Scientist: The target is a peptidyl-prolyl cis-trans isomerase from Hyphomicrobiales: MTEVKNGDVVRMHYTAKLADGSVIDSSEGRQPLEFKVGAGKVIAGLDRQIAGMAIGETNTVTIPADEAYGPRDDTKVQIIPRSAVPEDVEVGTRLQHTASDGRQTAVTVTRVENEQVTVDTNHPLAGQDLVVDVTVVEILRP

The starting nanobody, numbered sequentially like the target, is: DVQLVESGGGLVQPGGSLRLSCAASESISSIPTMAWYRQGPGEQRELVAVILNDGSTNYADSVKGRFTISRDNAKNMVYLLMSNLRPEDTAVYYCNRNGLGPWGQGTQVTVSS

Computed backbone of the complex, before any changes:
């Protein structure tokens, strides 16, 4: 049998990308994912798309931002007094903040005004969908 | 691929705290994202918190200010510190790297009135 059916155990490789094609993660160099199809073991979009795929076939599934890197957090965008930042700050300036536990967090200035600046601590990938190419490498069934 | 084992769940009163642990079978230092998800009774699985390899974090609105995700790459551990727990936080909690799956058994958190 050359096609995946619900109830099969499949092994597949994946390549996860942003919408612009930048690769974020890949199973290359590691064992493939292995799971039972249609059993809720993977994200539903993938579970629904696998049935009918053949060995060597590639398909694309999208993981919504809320399930990937999370949505943007509006509370991480703050307006602070200009006096709280160095005088030579401009849009795009990255500032470092050391938390009480010793971690450093980058803060990006996104707007500079006469008396205030806007800073953003969201990761650049927050709010981004994850586009995943998957390839069936093995179908395990009787 | 890497196996992830969740632990640390339990029964807790409203307002209480728990720390969940996710132990990885291999190094997580090269894994770009680690995350916690949860699935309540009769509900769809939802993202709770994510931490990227550079330490930046993001949270679902429902847990902001109450939950803290952290990762210890040296110990191959991911943690979820949950504070001020509410009955709606009752769920099986799962650790995953990108939301794709496969999902493990998870760890049950029950917040009883």
């Amino acid at each position: 049998m050359t096609e995946v059916k619900n109830g099969d155990v499949v092994r597949m490789h994946y390549t996860a990308k942003l919408a612009d094609g930048s690769v974020i993660d890949s199973s290359e160099g590691r064992q493939p994912l292995e799971f039972k199809v249609g059993a809720g073991k993977v994200i539903a979009g993938l579970d629904r798309q696998i049935a009918g795929m053949a060995i060597g076939e590639t398909n694309t599934v999208t993981i919504p931002a809320d399930e990937a890197y999370g949505p943007r957090d509006d509370t991480k965008v703050q307006i602070i007094p200009r006096s709280a930042v160095p005088e030579d700050v401009e849009v795009g300036t990255r500032l470092q903040h050391t938390a009480s536990d010793g971690r450093q967090t980058a803060v990006t200035v996104t707007r500079v005004e006469n008396e205030q600046v806007t800073v953003d601590t969201n990761h650049p990938l927050a709010g981004q969908d994850l586009v995943v190419d998957v390839t069936v490498v093995e179908i395990l069934r009787p | 691929d890497v196996q992830l084992v969740e632990s640390g769940g339990g029964l807790v009163q409203p307002g209480g705290s728990l720390r969940l642990s996710c132990a990885a079978s291999e190094s997580i230092s090269s894994i770009p994202t680690m995350a916690w998800y949860r699935q309540g009774p009769g509900e769809q699985r939802e993202l709770v918190a994510v931490i990227l390899n550079d330490g930046s974090t993001n949270y679902a609105d429902s847990v902001k200010g109450r939950f803290t995700i952290s990762r210890d790459n040296a110990k191959n551990m991911v943690y979820l510190l949950m504070s001020n727990l509410r009955p709606e936080d009752t769920a099986v909690y799962y650790c995953n790297r990108n939301g794709l799956g496969p999902w493990g058994q998870g760890t049950q958190v029950t917040v009883s009135s």

Colleague: Every structure and binding effect here is computed rather than measured.

Scientist: Round one combines Asp54Thr in the nanobody's CDR2 with Gly99Ala and Leu100Pro in CDR3. Asp54 has no lasting contact, Gly99 grazes the target, and Leu100 rests against target Tyr14, Leu46 and Ile63, hydrogen-bonding backbone to backbone with Ile43. Is the variant predicted to retain less affinity?

Colleague: Yes, far less, with no reliable pose. Proline lacks a backbone NH and could disrupt that bond, but any of the replacements may be responsible.

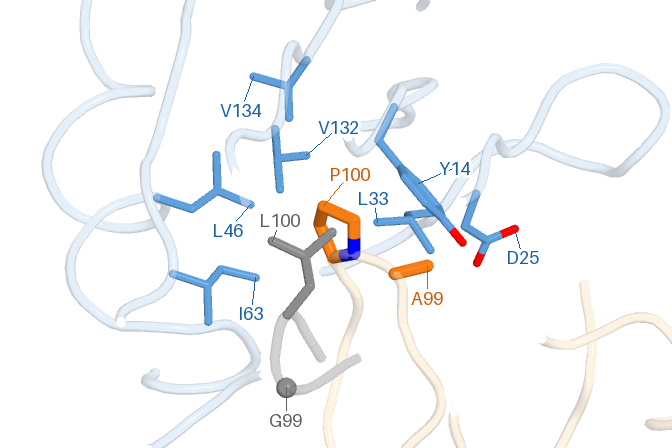
Leu100Pro and Gly99Ala near target Tyr14, Leu46 and Ile63, with old side chains gray, new ones orange and target residues blue. In every panel, a dashed line is a polar contact in that particular model; a bond that most other predictions lack is treated as absent in the text.

Scientist: Next come Val50Phe, Asp54Tyr and Gly99Trp. Val50, in CDR2, touches target Tyr69. How does predicted binding compare with the incumbent, still the starting design?

Colleague: It is far worse, and no convincing complex forms. Three large rings may crowd the interface, though their effects can't be separated.

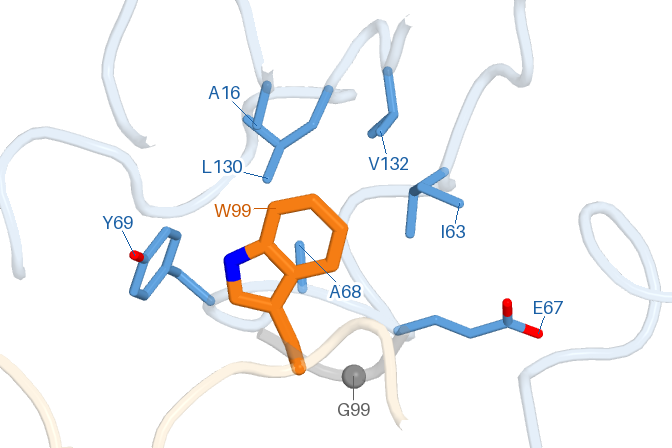
Gly99Trp near target Ile63, Glu67 and Tyr69.

Scientist: Is Leu100Phe alone, at that contact with target Tyr14, Leu46 and Ile63, likely to reinforce the interaction?

Colleague: Yes, likely reinforced, and it becomes the incumbent. Phe100 keeps leucine's contacts, including the backbone bond, and adds packing against target Leu33, Ile43 and Val132. The larger ring probably fills this hydrophobic pocket more completely.

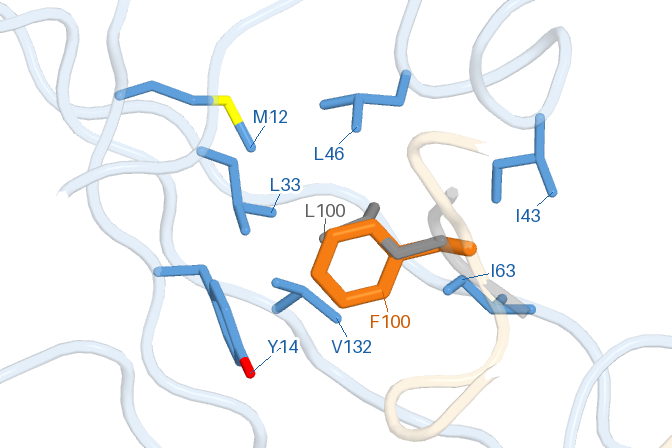
Leu100Phe among target Tyr14, Leu33, Ile43, Leu46 and Val132.

Scientist: Now Ser56Gln and Asn98Leu. Ser56, in CDR2, brushes target His123 and Pro124, while Asn98, in CDR3, lies against Tyr14. Is less affinity expected?

Colleague: Yes, much less, and the pose is uncertain. The contacts don't explain why this pair fails on this incumbent.

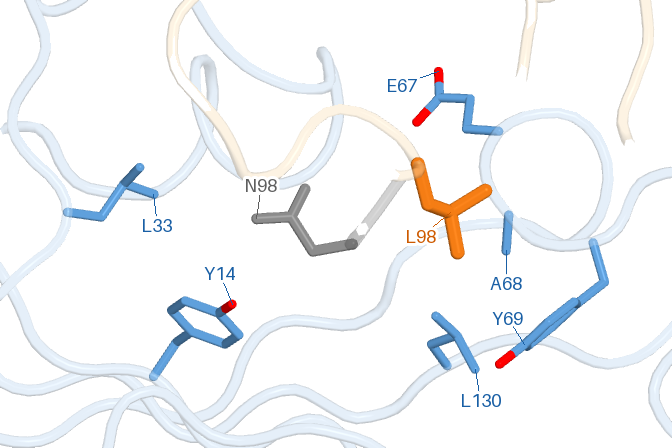
Asn98Leu near target Tyr14, Ala68 and Tyr69.

Scientist: Thr33, in CDR1, sits against target Tyr69. Following Thr33Ser and Asp54Leu, how does modelled binding compare?

Colleague: It is far worse, without a dependable pose. Serine gives up a methyl group beside the tyrosine, but the loss of Asp54 could equally be the cause.

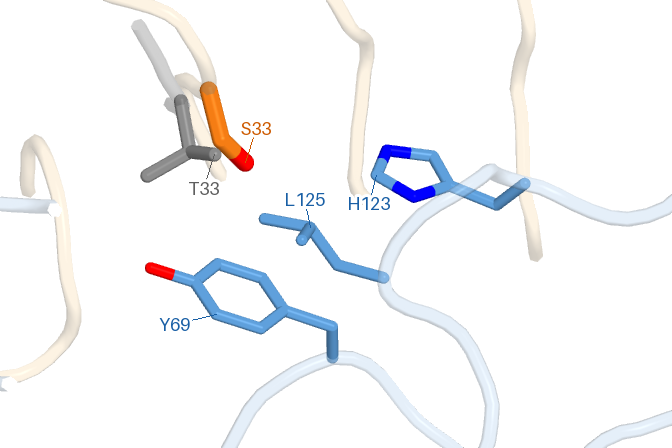
Thr33Ser near target Tyr69 and His123.

Scientist: Take Asp54Lys by itself, where the aspartate has no persistent partner on the target. Is that likely to strengthen the interaction?

Colleague: No, it is likely undermined severely, with no credible docking. Contacts don't account for it. Since every variant replacing Asp54 fails, the aspartate may support the shape of CDR2 or provide a favorable charge.

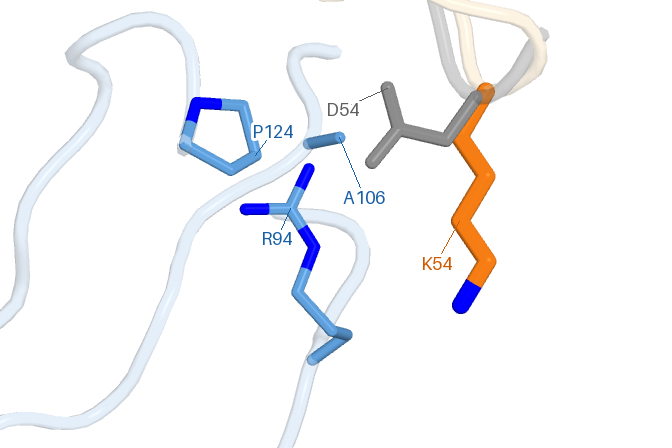
Asp54Lys near target Arg94, Ala106 and Pro124.

Scientist: What about Arg97Asn with Asn98Arg in CDR3? Arg97 forms a salt bridge with target Asp25 while lying near the like-charged Arg30, and Asn98 touches Tyr14. Does predicted affinity fall?

Colleague: Yes, steeply, and no pose is trustworthy. The pair removes the salt bridge and moves the charge toward hydrophobic residues, either of which might contribute.

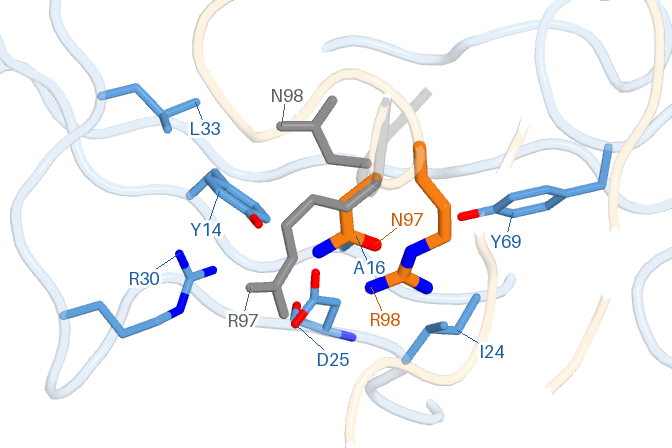
Asn98Arg and Arg97Asn near target Tyr14, Asp25 and Arg30.

Scientist: In CDR2, Ile51 makes no regular contact, whereas Asn58 hydrogen-bonds to the backbone of target Tyr69 and Pro71 and touches His123. How does Ile51Tyr with Asn58Ala compare?

Colleague: It is predicted to bind worse. Tyr51 finds no partner, and Ala58 keeps only His123. The nanobody's Val50 and Leu52 also lose their packing, and its Lys64 loses a salt bridge to target Asp73. Its Asp61 pairs with target Lys76 but approaches Asp73's like charge. Asn58's hydrogen bonds may hold this edge in place, although Tyr51 could also disturb it.

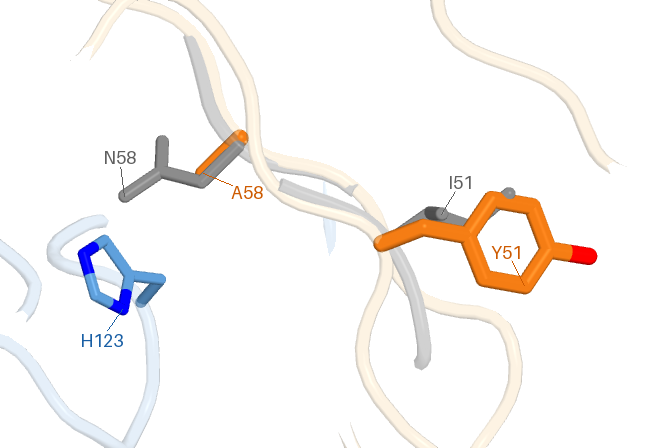
Asn58Ala and Ile51Tyr with target His123.

Scientist: Arg97Phe and Phe100Arg swap the residue pairing with target Asp25 and the one in the hydrophobic pocket. Is the interaction likely to benefit?

Colleague: No, it is likely to suffer greatly, and the pose is unresolved. Burying arginine among nonpolar side chains is costly, which is a plausible cause, though position 97 changes too.

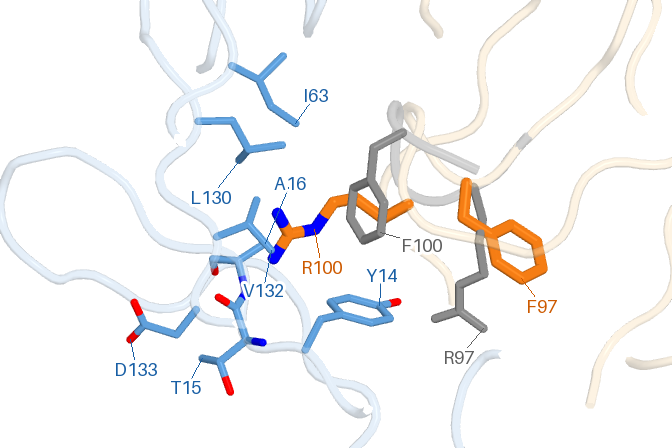
Phe100Arg and Arg97Phe near target Tyr14, Leu130 and Val132.

Scientist: Thr33Phe and Arg97Tyr put rings at the contacts with target Tyr69 and Asp25. Is this variant expected to retain less affinity?

Colleague: No, about the same, so the incumbent stays. Phe33 still meets Tyr69, Tyr97 only skims Tyr14, Asp25, Arg30 and Leu33, and the nanobody's Tyr37 gains packing against target Glu67. The salt bridge appears dispensable here, perhaps because the repulsion from Arg30 disappears with it or other packing compensates.

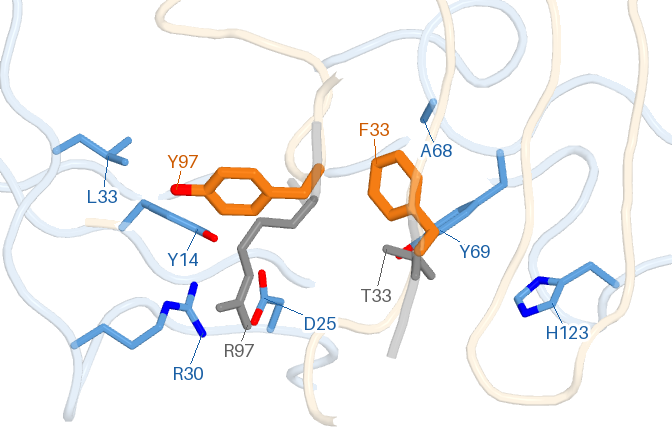
Arg97Tyr and Thr33Phe near target Asp25, Arg30 and Tyr69.

Scientist: Next are Leu52Thr, Thr57Trp and Asn98Leu. In CDR2, Leu52 leans on target His123 and Pro124, and Thr57 hardly reaches Lys76 and His123. Asn98 still touches Tyr14. How does predicted binding compare?

Colleague: It is better, making this the incumbent. Thr52 hydrogen-bonds to target His123 and packs against it and Tyr69. Trp57 lies against Arg103 and Thr105, and Leu98 meets Ala68, Tyr69 and Leu130.

The pose shifts as well. Phe100 loses Leu33, Ile63 and its backbone bond to Ile43, while framework Tyr37 reaches target Ile43 and framework Arg45 bonds to the backbone of Lys41, despite their like charges. The shift may let Leu98 use a nonpolar patch, which could explain the contrast with round four, but no single replacement can take the credit.

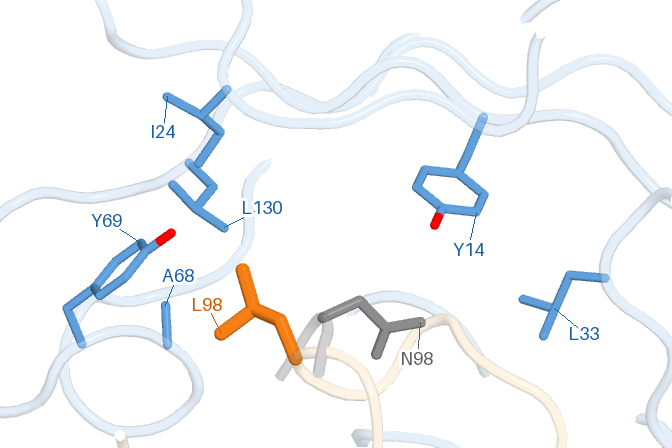
Asn98Leu near target Ala68, Tyr69 and Leu130.

Scientist: Pro32, in CDR1, rests against target Asp25, and Leu98 now occupies that patch. Are Pro32Arg and Leu98Arg likely to reinforce the interaction?

Colleague: No, they likely weaken it drastically, leaving no reliable pose. Both variants with Arg98 fail, suggesting that charge suits the patch poorly, though neither isolates it.

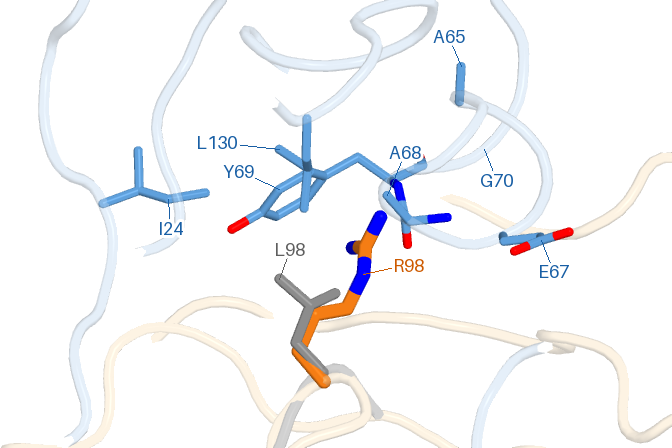
Leu98Arg near target Ala68, Tyr69 and Leu130.

Scientist: Now Asn53Ser and Ser56Gln in CDR2. Asn53 has no stable contact, and Ser56 touches target His123. Is predicted affinity lower?

Colleague: No, it is higher, and both are carried forward. Ser53 stays uninvolved, while Gln56 hydrogen-bonds to target Thr105 and packs against His123 and Pro124. Phe100 also gains Ala16 and Leu130. Glutamine's reach probably helps, though Ser53 may contribute indirectly. Gln56 and Leu98 failed together in round four, so their value evidently depends on the surrounding residues.

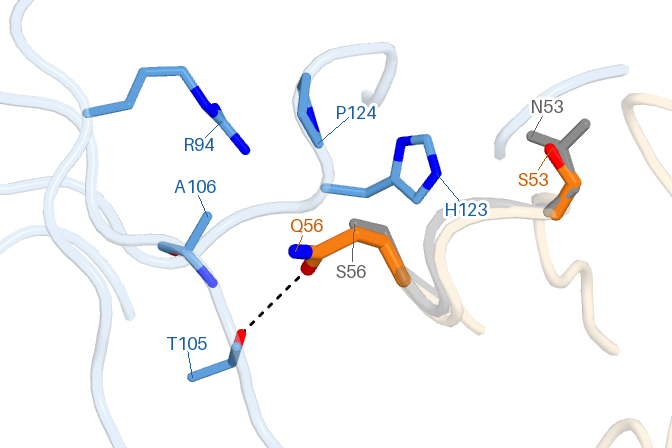
Ser56Gln and Asn53Ser near target Thr105, His123 and Pro124.

Scientist: Gly99 makes only glancing contact with target Ile43. Following Gly99His alone, how does modelled binding compare?

Colleague: It is far worse, with no settled pose. The variants carrying alanine or tryptophan here fail too, so there may be no room for a side chain, or CDR3 may need a backbone shape that glycine allows.

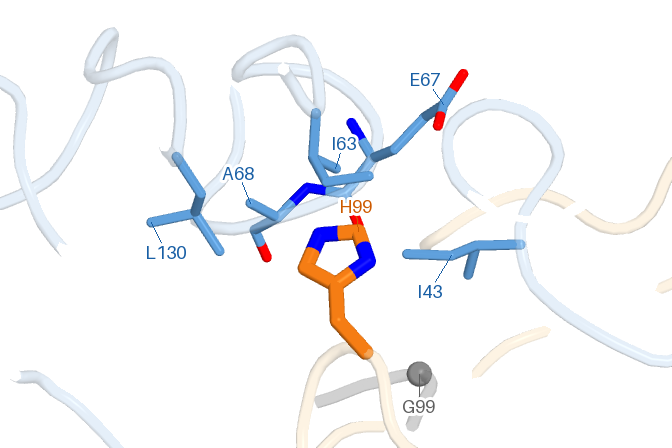
Gly99His near target Ile43, Ile63 and Glu67.

Scientist: Consider Pro32Ala, Arg97Gly and Leu98Pro. Pro32 and Arg97 engage target Asp25, Arg97 also touches Arg30, and Leu98 lies against Ala68 and Tyr69. Is the interaction likely to be reinforced?

Colleague: No, likely undermined badly, and the docking is uncertain. The combination trims contacting side chains and changes backbone flexibility in both loops, so the cause can't be assigned.

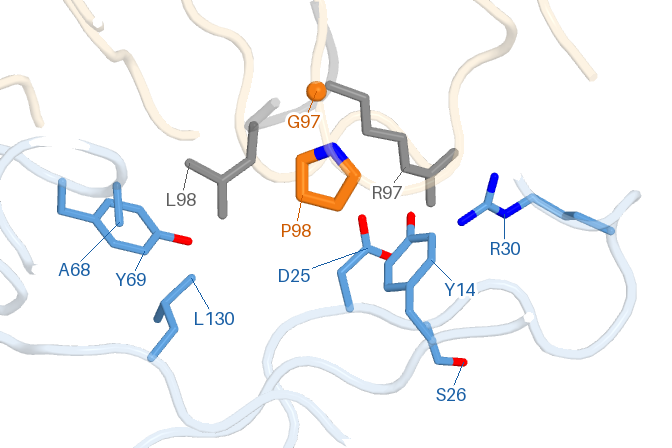
Leu98Pro and Arg97Gly near target Asp25, Arg30 and Tyr69.

Scientist: Which design is best overall?

Colleague: The round thirteen incumbent, carrying Leu52Thr, Asn53Ser, Ser56Gln, Thr57Trp, Asn98Leu and Leu100Phe. It is predicted to bind far better than the start, with a confidently modelled interface: DVQLVESGGGLVQPGGSLRLSCAASESISSIPTMAWYRQGPGEQRELVAVITSDGQWNYADSVKGRFTISRDNAKNMVYLLMSNLRPEDTAVYYCNRLGFGPWGQGTQVTVSS

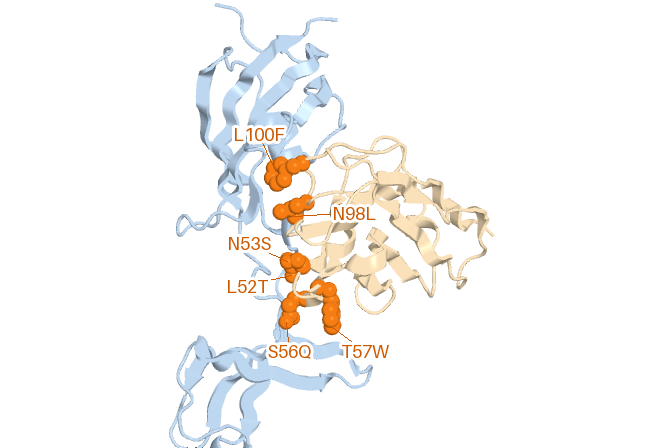
The whole final complex, with the target pale blue, the nanobody pale orange and side chains differing from the start as orange spheres.

Scientist: What does this target want from a binder?

Colleague: The predictions favor an aromatic ring at nanobody position 100, against target Tyr14, Ala16, Leu130 and Val132, with glycine before it. In the shifted pose, they favor leucine at 98 against target Ala68 and Tyr69, a tyrosine that the nanobody's Thr33, Val50 and Thr52 also surround.

In CDR2 they favor hydrogen-bonding side chains: Thr52 to target His123, Gln56 to Thr105, and Asn58 to the backbone of Tyr69 and Pro71. Trp57 offers a broad face to target Arg103. Framework Tyr37, Arg45 and Trp103 bond to the target's backbone, and Lys64 pairs with its Asp73. Arg97 pairs with target Asp25, though tyrosine there is tolerated alongside Phe33.

They disfavor replacing Asp54 or Gly99, however little those touch. Arginine or proline at 98 or 100 also looks best avoided, although that evidence comes only from combined replacements.